The target is a DUF664 domain-containing protein.

Target sequence: MNPDVRRELIPRDEVLYLIGVLDGMKAKLLDAAEQWQLLDDTGRVPSTPAYADLIQHAAGAHTLAHGVVELAADFARSPHSTTRAGRAVLAHLATAATLSSNAPPRFTETAETALFLAGNPITNRYRANSMVLDHATARAYLRRTSESLGAAATELNNHLGLHQLFPTPSRQQSPPSPPPGPGTRRR

Starting minibinder sequence: SIRKIRKRLERNLAVLSKGAQQPGYTPSQFDALRDAFRSDARQALRDDGVNDDLRAALEAILRADDIPSLLRALRAAVDAAEAIENS

A model of the two together, with the target as the first chain:
């Protein structure tokens, strides 16, 4: 076995920190996907007020996507992203960043269509159905984002198990704290 | 509860029924919706009120790979959940 496994370990404290961040972001994404609804209890689009509520879903999705992209960018800059485990984590974060970025445009288009229909009360089944599809697709992207963040957390939990097999000796070079820089506090 | 499960399944059925007829519906959108519906089915399978008929329909959702099979599975699940509520 390669004796350089030590150099590929992500420090335990950094692993635990990242798992905590990922779990928090997963919870927010799933809560949004559950709470933000277009259809009422009967499976119908409510008549009013559509735009003000729906555009808040888009605003929330932008905030969530920004957080995911920031996390991916911060991890990509860390020295751990080039290790075997770090590359696996980064791949999942990259997928999450892409998926999360797909949700806001669908929520925005839903809100825009709702506004159009409110100003043009002639029934348009295709536009109403398009709203239903777009809003559900946006919520599905939030759920898929959560699953990709979960996959990253699983990689980190698996990596945490390596710390039990290869304990850090007290004489190891002072393990780098997370490097100084944006996204990871380190001093 | 079975009532919450039925309402969720009805919303999922409504989405797929309406969206599948749209010209702009893409394989990527289908994949996202299918994965979300499967996640809902897995959550529903944890409820102690699920009987054998509803379990079978929920498991069919997990196996469905195309629009017609997913629509059939969602309809069956709605019907099975409604039957439990009415018993």
């Amino acid at each position: 076995m390669n004796p350089d496994v030590r150099r590929e370990l992500i420090p335990r404290d950094e692993v635990l920190y990242l798992i905590g961040v990922l779990d928090g972001m997963k919870a927010k994404l799933l809560d949004a996907a559950e709470q933000w609804q277009l259809l009422d209890d009967t499976g119908r689009v409510p008549s009013t007020p559509a735009y003000a509520d729906l555009i808040q879903h888009a605003a929330g999705a932008h905030t969530l996507a920004h957080g995911v992209v920031e996390l991916a960018a911060d991890f990509a800059r860390s020295p751990h992203s080039t290790t075997r485990a770090g590359r696996a984590v980064l791949a999942h974060l990259a997928t999450a960043a892409t998926l999360s970025s797909n949700a806001p445009p669908r929520f925005t288009e839903t809100a825009e269509t709702a506004l159009f229909l409110a100003g043009n009360p002639i029934t348009n089944r295709y536009r109403a159905n398009s709203m239903v599809l777009d809003h559900a697709t946006a919520r599905a992207y939030l759920r898929r984002t959560s699953e990709s963040l979960g996959a990253a957390a699983t990689e980190l939990n698996n990596h945490l198990g390596l710390h039990q097999l290869f304990p850090t000796p007290s004489r190891q070079q002072s393990p780098p704290s997370p490097p100084p820089g944006p996204g990871t506090r380190r001093r | 509860s079975i009532r919450k499960i039925r309402k969720r399944l009805e919303r999922n059925l409504a989405v797929l029924s309406k969206g599948a007829q749209q010209p702009g519906y893409t394989p990527s959108q289908f994949d996202a919706l299918r994965d979300a519906f499967r996640s809902d089915a897995r959550q529903a399978l944890r409820d102690d009120g699920v009987n054998d008929d509803l379990r079978a329909a929920l498991e069919a959702i997990l196996r469905a790979d195309d629009i017609p099979s997913l629509l059939r599975a969602l309809r069956a699940a709605v019907d099975a959940a409604e039957a439990i509520e009415n018993s």

All structures and binding outcomes here come from computed models of the complex, not from measurements.

## Round 1: Lys18 and Asp40

True or false: changing the binder's lysine 18 and aspartate 40 to glutamine would favor binding.

Result: False; it is predicted to disfavor binding. In the starting design, Lys18 on helix 1 rests against the target's Asn129 and Val132, while Asp40 on helix 2 forms a salt bridge with target Arg143. The variant has no reliable modelled position, and neither edit can be singled out. The start remains the current lead.

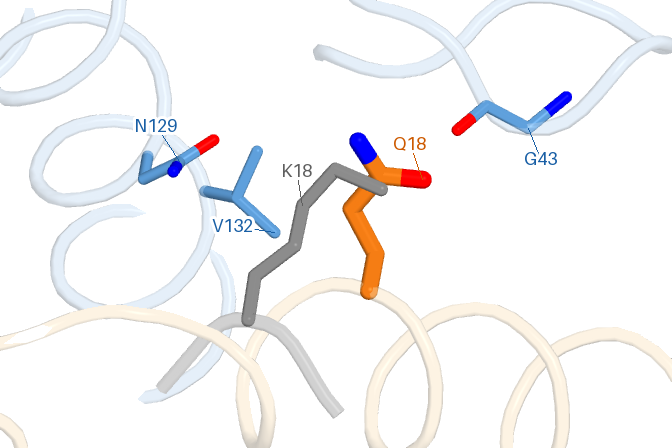
Lysine 18 to glutamine near target Asn129 and Val132, with the old side chain gray, the new one orange and target residues blue. Each close-up shows one of several predicted models, with close polar atoms joined by dashes; a bond that most other predictions lack is treated as absent in the text.

## Round 2: Lys18

Would lysine 18 to leucine help or hurt the interaction?

Result: Hurt, by prediction. Lysine offers the target's Asn129 and Val132 a flexible carbon chain with a charged tip. Leucine's shape may fit there less well, but the complex is too uncertain to tell.

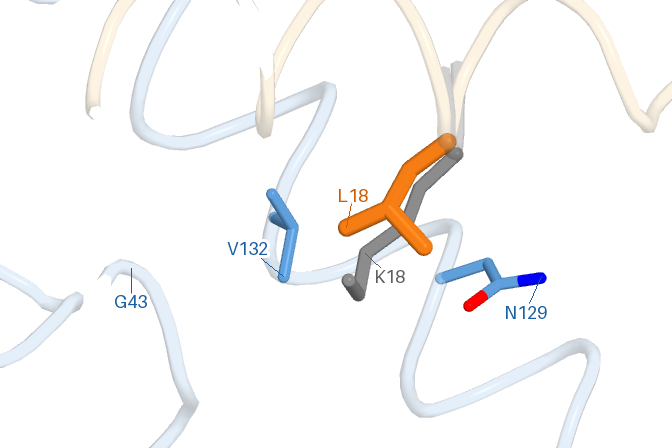
Lysine 18 to leucine, beside target Gly43, Asn129 and Val132.

## Round 3: Val15 and Ala36

Would the binder bind better or worse after valine 15 to methionine and alanine 36 to tryptophan?

Result: Worse, the prediction suggests. Val15 on helix 1 meets target Ala136, and Ala36 on helix 2 meets target Ala140. Small side chains let helices approach closely, so either larger replacement could hold them apart, though no dependable structure shows this.

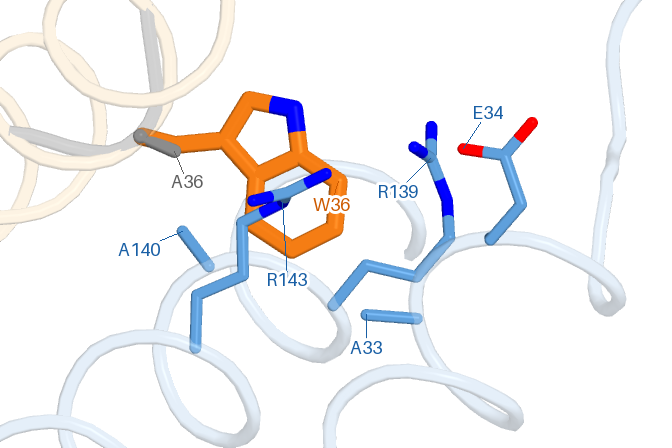
Alanine 36 to tryptophan, laid onto the earlier design's pose near target Arg139, Ala140 and Arg143.

## Round 4: Val15

Valine 15 to glutamate: keep or toss?

Result: Toss; predicted binding worsens. Valine makes a nonpolar contact with target Ala136. The variant's placement is unclear, but burying a charge against that alanine would probably be costly.

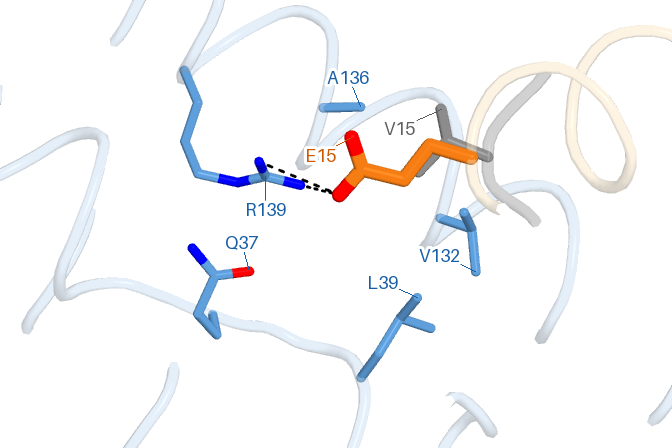
Valine 15 to glutamate, among target Leu39, Val132 and Ala136.

## Round 5: Ala36

True or false: alanine 36 to glutamate would boost affinity.

Result: False; computed affinity goes down. Alanine sits against target Ala140, whereas the glutamate variant finds no convincing fit despite the target arginines nearby. Together with the tryptophan variant, this suggests there is little room here.

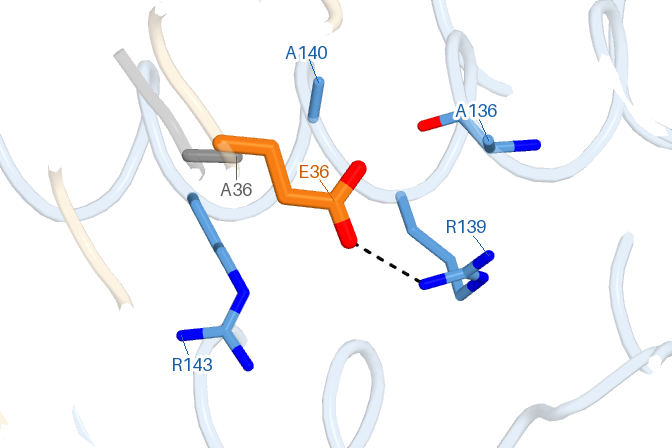
Alanine 36 to glutamate, near target Arg139, Ala140 and Arg143.

## Round 6: Arg8 and Ser39

True or false: relative to the current lead, arginine 8 to lysine with serine 39 to tyrosine would favor binding.

Result: True, and the predicted gain is large. On helix 1, Lys8 keeps the salt bridge to target Glu34 without arginine's close approach to the similarly charged target Arg143. On helix 2, serine only grazes the target's Arg143 and Glu147, while tyrosine lays its ring against the target's Leu30 and Arg143. Less repulsion and fuller packing may both contribute, and both edits enter the current lead.

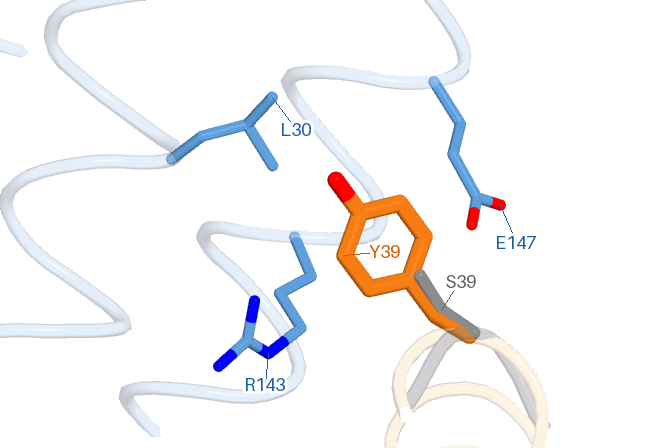
Serine 39 to tyrosine, with target Leu30, Arg143 and Glu147.

## Round 7: Leu33

Would leucine 33 to tyrosine help or hurt?

Result: Hurt, and badly, in the prediction. Leu33 on helix 2 shares target Ala136 with the binder's Val15. A longer, hydroxyl-tipped ring may overfill that space, although the variant cannot be placed with confidence.

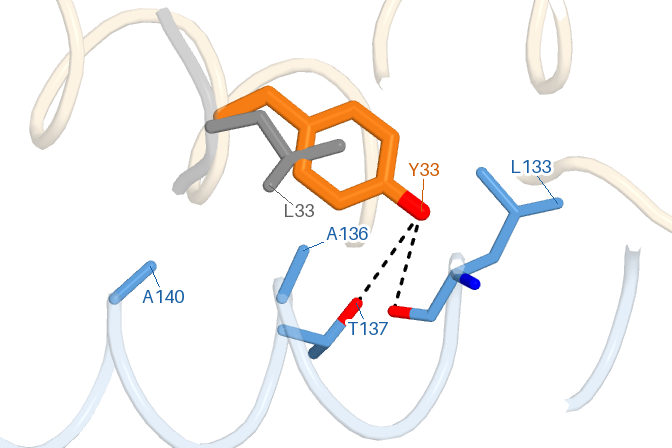
Leucine 33 to tyrosine, facing target Leu133, Ala136 and Thr137.

## Round 8: Gln29

Would binding be better or worse after glutamine 29 to asparagine?

Result: Worse, as modelled. Gln29 on helix 2 leans on target Leu133. Asparagine, one carbon shorter, loses that contact and only brushes the target's Arg106 and Thr137. A new hydrogen bond from binder Gln22 to target Asn129 apparently does not compensate.

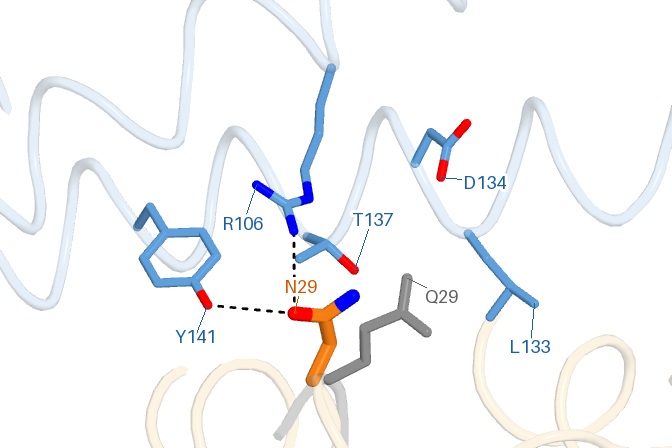
Glutamine 29 to asparagine, near target Arg106, Leu133 and Thr137.

## Round 9: Ala14

Alanine 14 to glutamate: keep or toss?

Result: Toss; predicted binding worsens sharply. Ala14 on helix 1 lies against Gly43 in a target loop. Glycine has no side chain, so glutamate would probably crowd the loop's backbone. No trustworthy arrangement emerges for the variant.

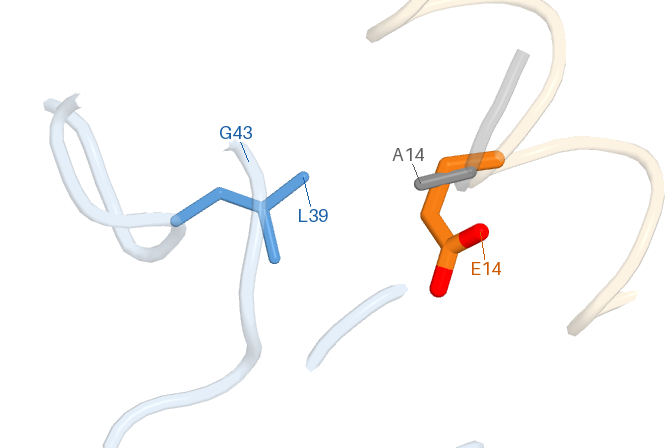
Alanine 14 to glutamate, opposite target Leu39 and Gly43.

## Round 10: Ala32

True or false: alanine 32 to lysine would raise affinity.

Result: False; expected affinity falls steeply. Ala32 on helix 2 is just within reach of the target's Ala140, Tyr141 and Arg144. Lysine's contacts are uncertain, but repulsion from that arginine is a plausible cause.

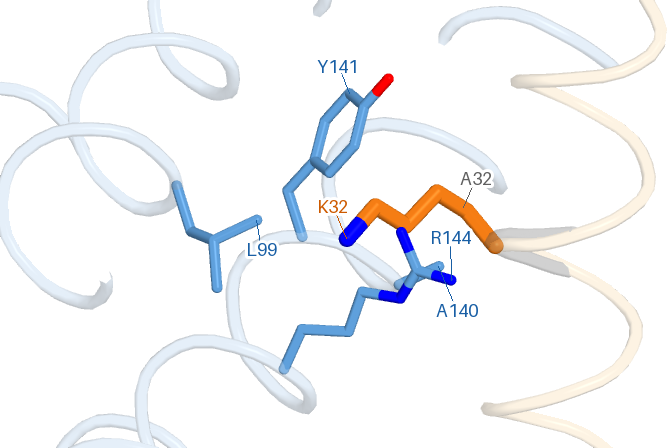
Alanine 32 to lysine, laid onto the earlier design's pose beside target Ala140, Tyr141 and Arg144.

## Round 11: Ala14 and Val15

True or false: changing both alanine 14 and valine 15 to leucine would favor binding.

Result: False; it is predicted to disfavor binding strongly. The original residues meet target Gly43 and Ala136, respectively, and the variant has no clear binding position. Since leucine is also nonpolar, bulk is the likelier problem, at either position or both.

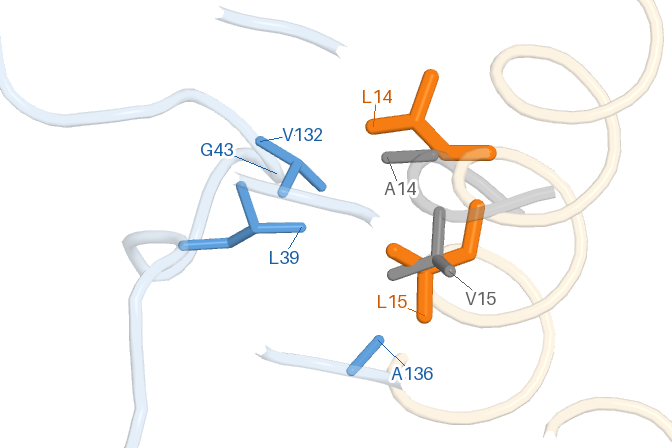
Alanine 14 and valine 15 to leucine, with target Gly43 and Ala136.

## Round 12: Glu10

Would glutamate 10 to threonine help or hurt the interaction?

Result: Help, by a large predicted margin. Glu10 on helix 1 only skims the target loop at Asp41, Thr42 and Gly43, whereas threonine settles against Thr42. Removing a negative charge near target Asp41 may also help. The gain comes even though binder Asp40 loses its salt bridge to target Arg143, suggesting that bridge is dispensable. Thr10 joins the current lead.

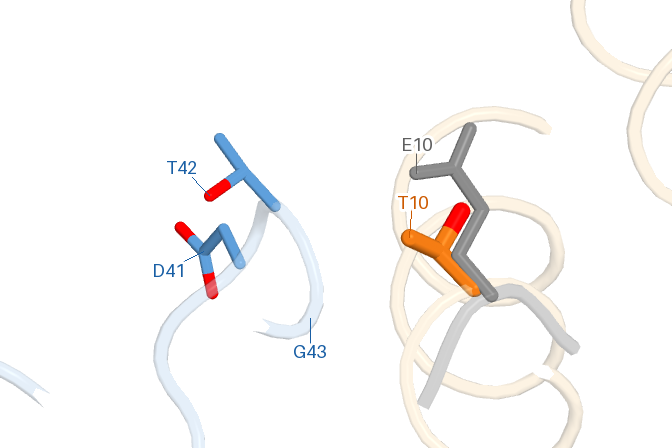
Glutamate 10 to threonine, beside target Asp41, Thr42 and Gly43.

## Round 13: Gln29

Would the binder bind better or worse after glutamine 29 to threonine?

Result: Neither; predicted binding is similar. Unlike asparagine, threonine preserves the contact with target Leu133, which may be why it is tolerated. It also reaches target Thr137, while binder Ala32 loses its contact with target Tyr141. The current lead retains Gln29.

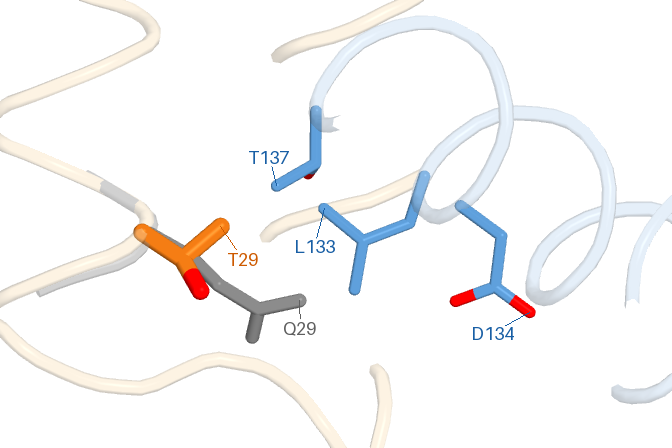
Glutamine 29 to threonine, near target Leu133, Asp134 and Thr137.

## Round 14: Gln21

Glutamine 21 to aspartate: keep or toss?

Result: Either; computed binding hardly changes. Gln21 on helix 1 has only a glancing contact with target Asn129, and aspartate is similarly loose beside target Arg125 and Asn129. Binder Gln22 loses its hydrogen bond to the target's Tyr126 backbone and its contact with target Leu133, but binder Asp40 no longer sits near the negative target Glu34. These shifts may cancel, and Gln21 stays.

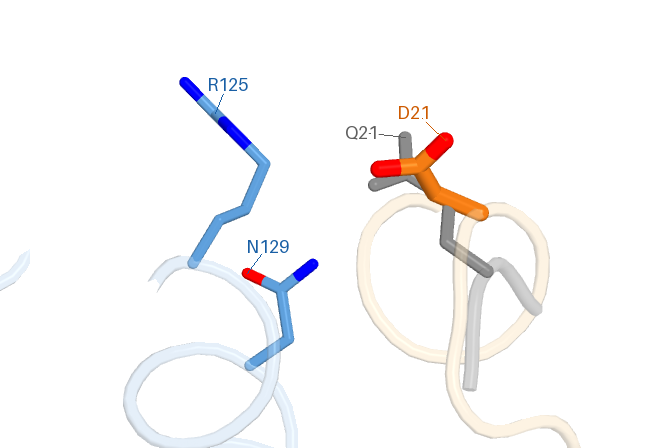
Glutamine 21 to aspartate, with target Arg125 and Asn129.

## Round 15: Thr10 and Arg11

True or false: threonine 10 to leucine with arginine 11 to threonine would boost affinity.

Result: False; predicted affinity drops greatly. Leu10 still touches target Thr42. Arg11 on helix 1, however, spans the target loop, hydrogen bonding to Gln37, lying along Gln37, Leu39 and Asp40, and forming a salt bridge with Asp41. Thr11 retains only the Leu39 contact. Losing that network is a likely cause, though neither edit is tested alone.

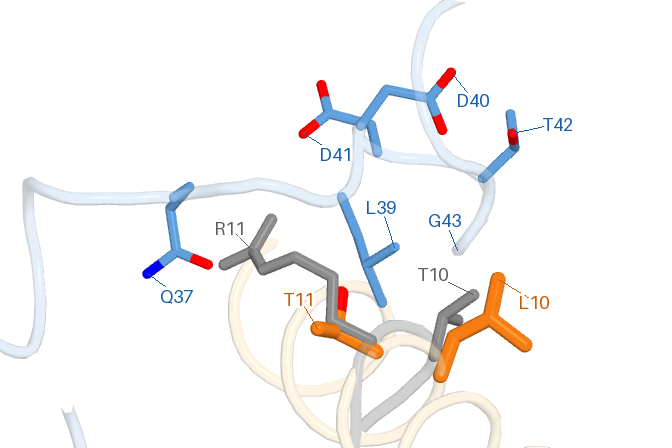
Threonine 10 to leucine and arginine 11 to threonine, along target Gln37, Leu39, Asp41 and Thr42.

## Round 16: Ala32

True or false: relative to the current lead, alanine 32 to leucine would favor binding.

Result: True, as modelled. In the current lead, Ala32 touches the target's Tyr141 and Arg144. Leucine keeps those contacts and adds target Ala140, while binder Gln29 gains contact with target Thr137. Given the lysine result, this patch seems to welcome extra size when it is nonpolar. Leu32 is carried forward.

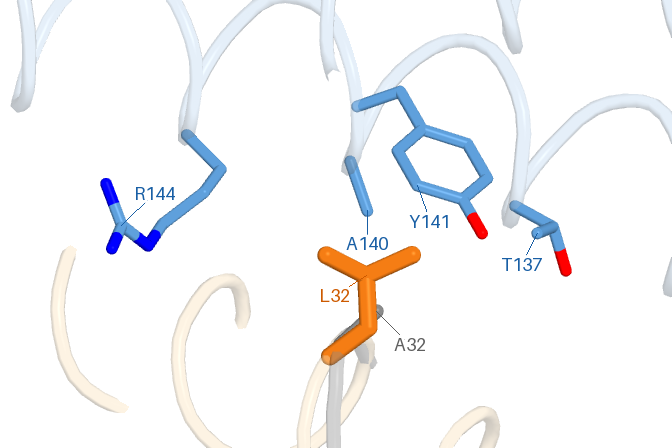
Alanine 32 to leucine, beside target Ala140, Tyr141 and Arg144.

## Round 17: Lys18

Would lysine 18 to isoleucine help or hurt?

Result: Neither, really, in the prediction. Isoleucine keeps the contacts with target Asn129 and Val132 and adds Leu133. Binder Gln22 gains a hydrogen bond to target Asn129, but binder Gln29 loses its packing against target Leu133 and Thr137, perhaps an even trade. The contacts do not explain why leucine fares worse here in the starting design. Lys18 stays.

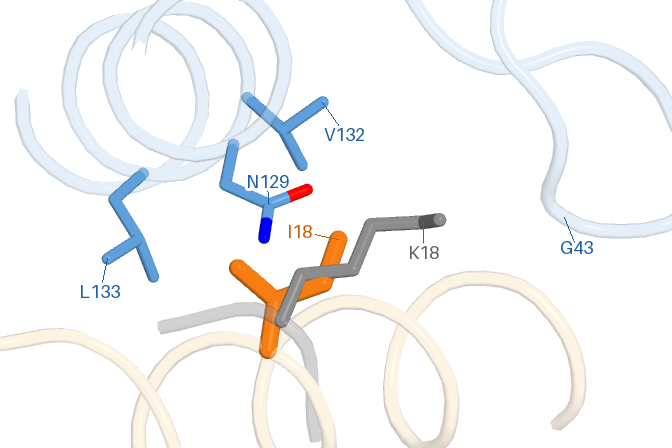
Lysine 18 to isoleucine, near target Asn129, Val132 and Leu133.

## What does this target want from a binder?

The best design comes from round 16 and is predicted to bind far better than the start. It carries arginine 8 to lysine, glutamate 10 to threonine, alanine 32 to leucine and serine 39 to tyrosine.

Final sequence: SIRKIRKKLTRNLAVLSKGAQQPGYTPSQFDLLRDAFRYDARQALRDDGVNDDLRAALEAILRADDIPSLLRALRAAVDAAEAIENS

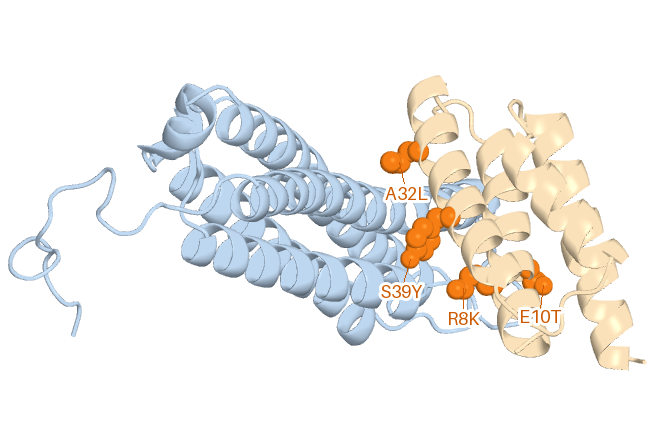
The final complex, with the target pale blue, the binder pale orange and side chains that differ from the start as orange spheres.

On helix 1, the predictions favor positive side chains facing the target's acids: Lys7 and Arg11 for target Asp41, and Lys8 for target Glu34. They favor compact residues where the chains come close, with Thr10, Ala14 and Val15 against target Thr42, Gly43 and Ala136. Lysine or isoleucine serves at position 18.

In the binder's loop, Gln22 and Pro23 meet target Tyr126, and Tyr25 covers target Leu133. On helix 2, the models favor glutamine or threonine at 29 to reach that same leucine, Leu33 and a small Ala36 against the target's alanines, nonpolar Leu32 beside target Tyr141, and Tyr39, tested only together with Lys8, against target Leu30 and Arg143.

The predictions argue against added bulk or negative charge at binder positions 14, 15 and 36, tyrosine at 33, lysine at 32, asparagine at 29, leucine at 18, and probably any shortening of Arg11.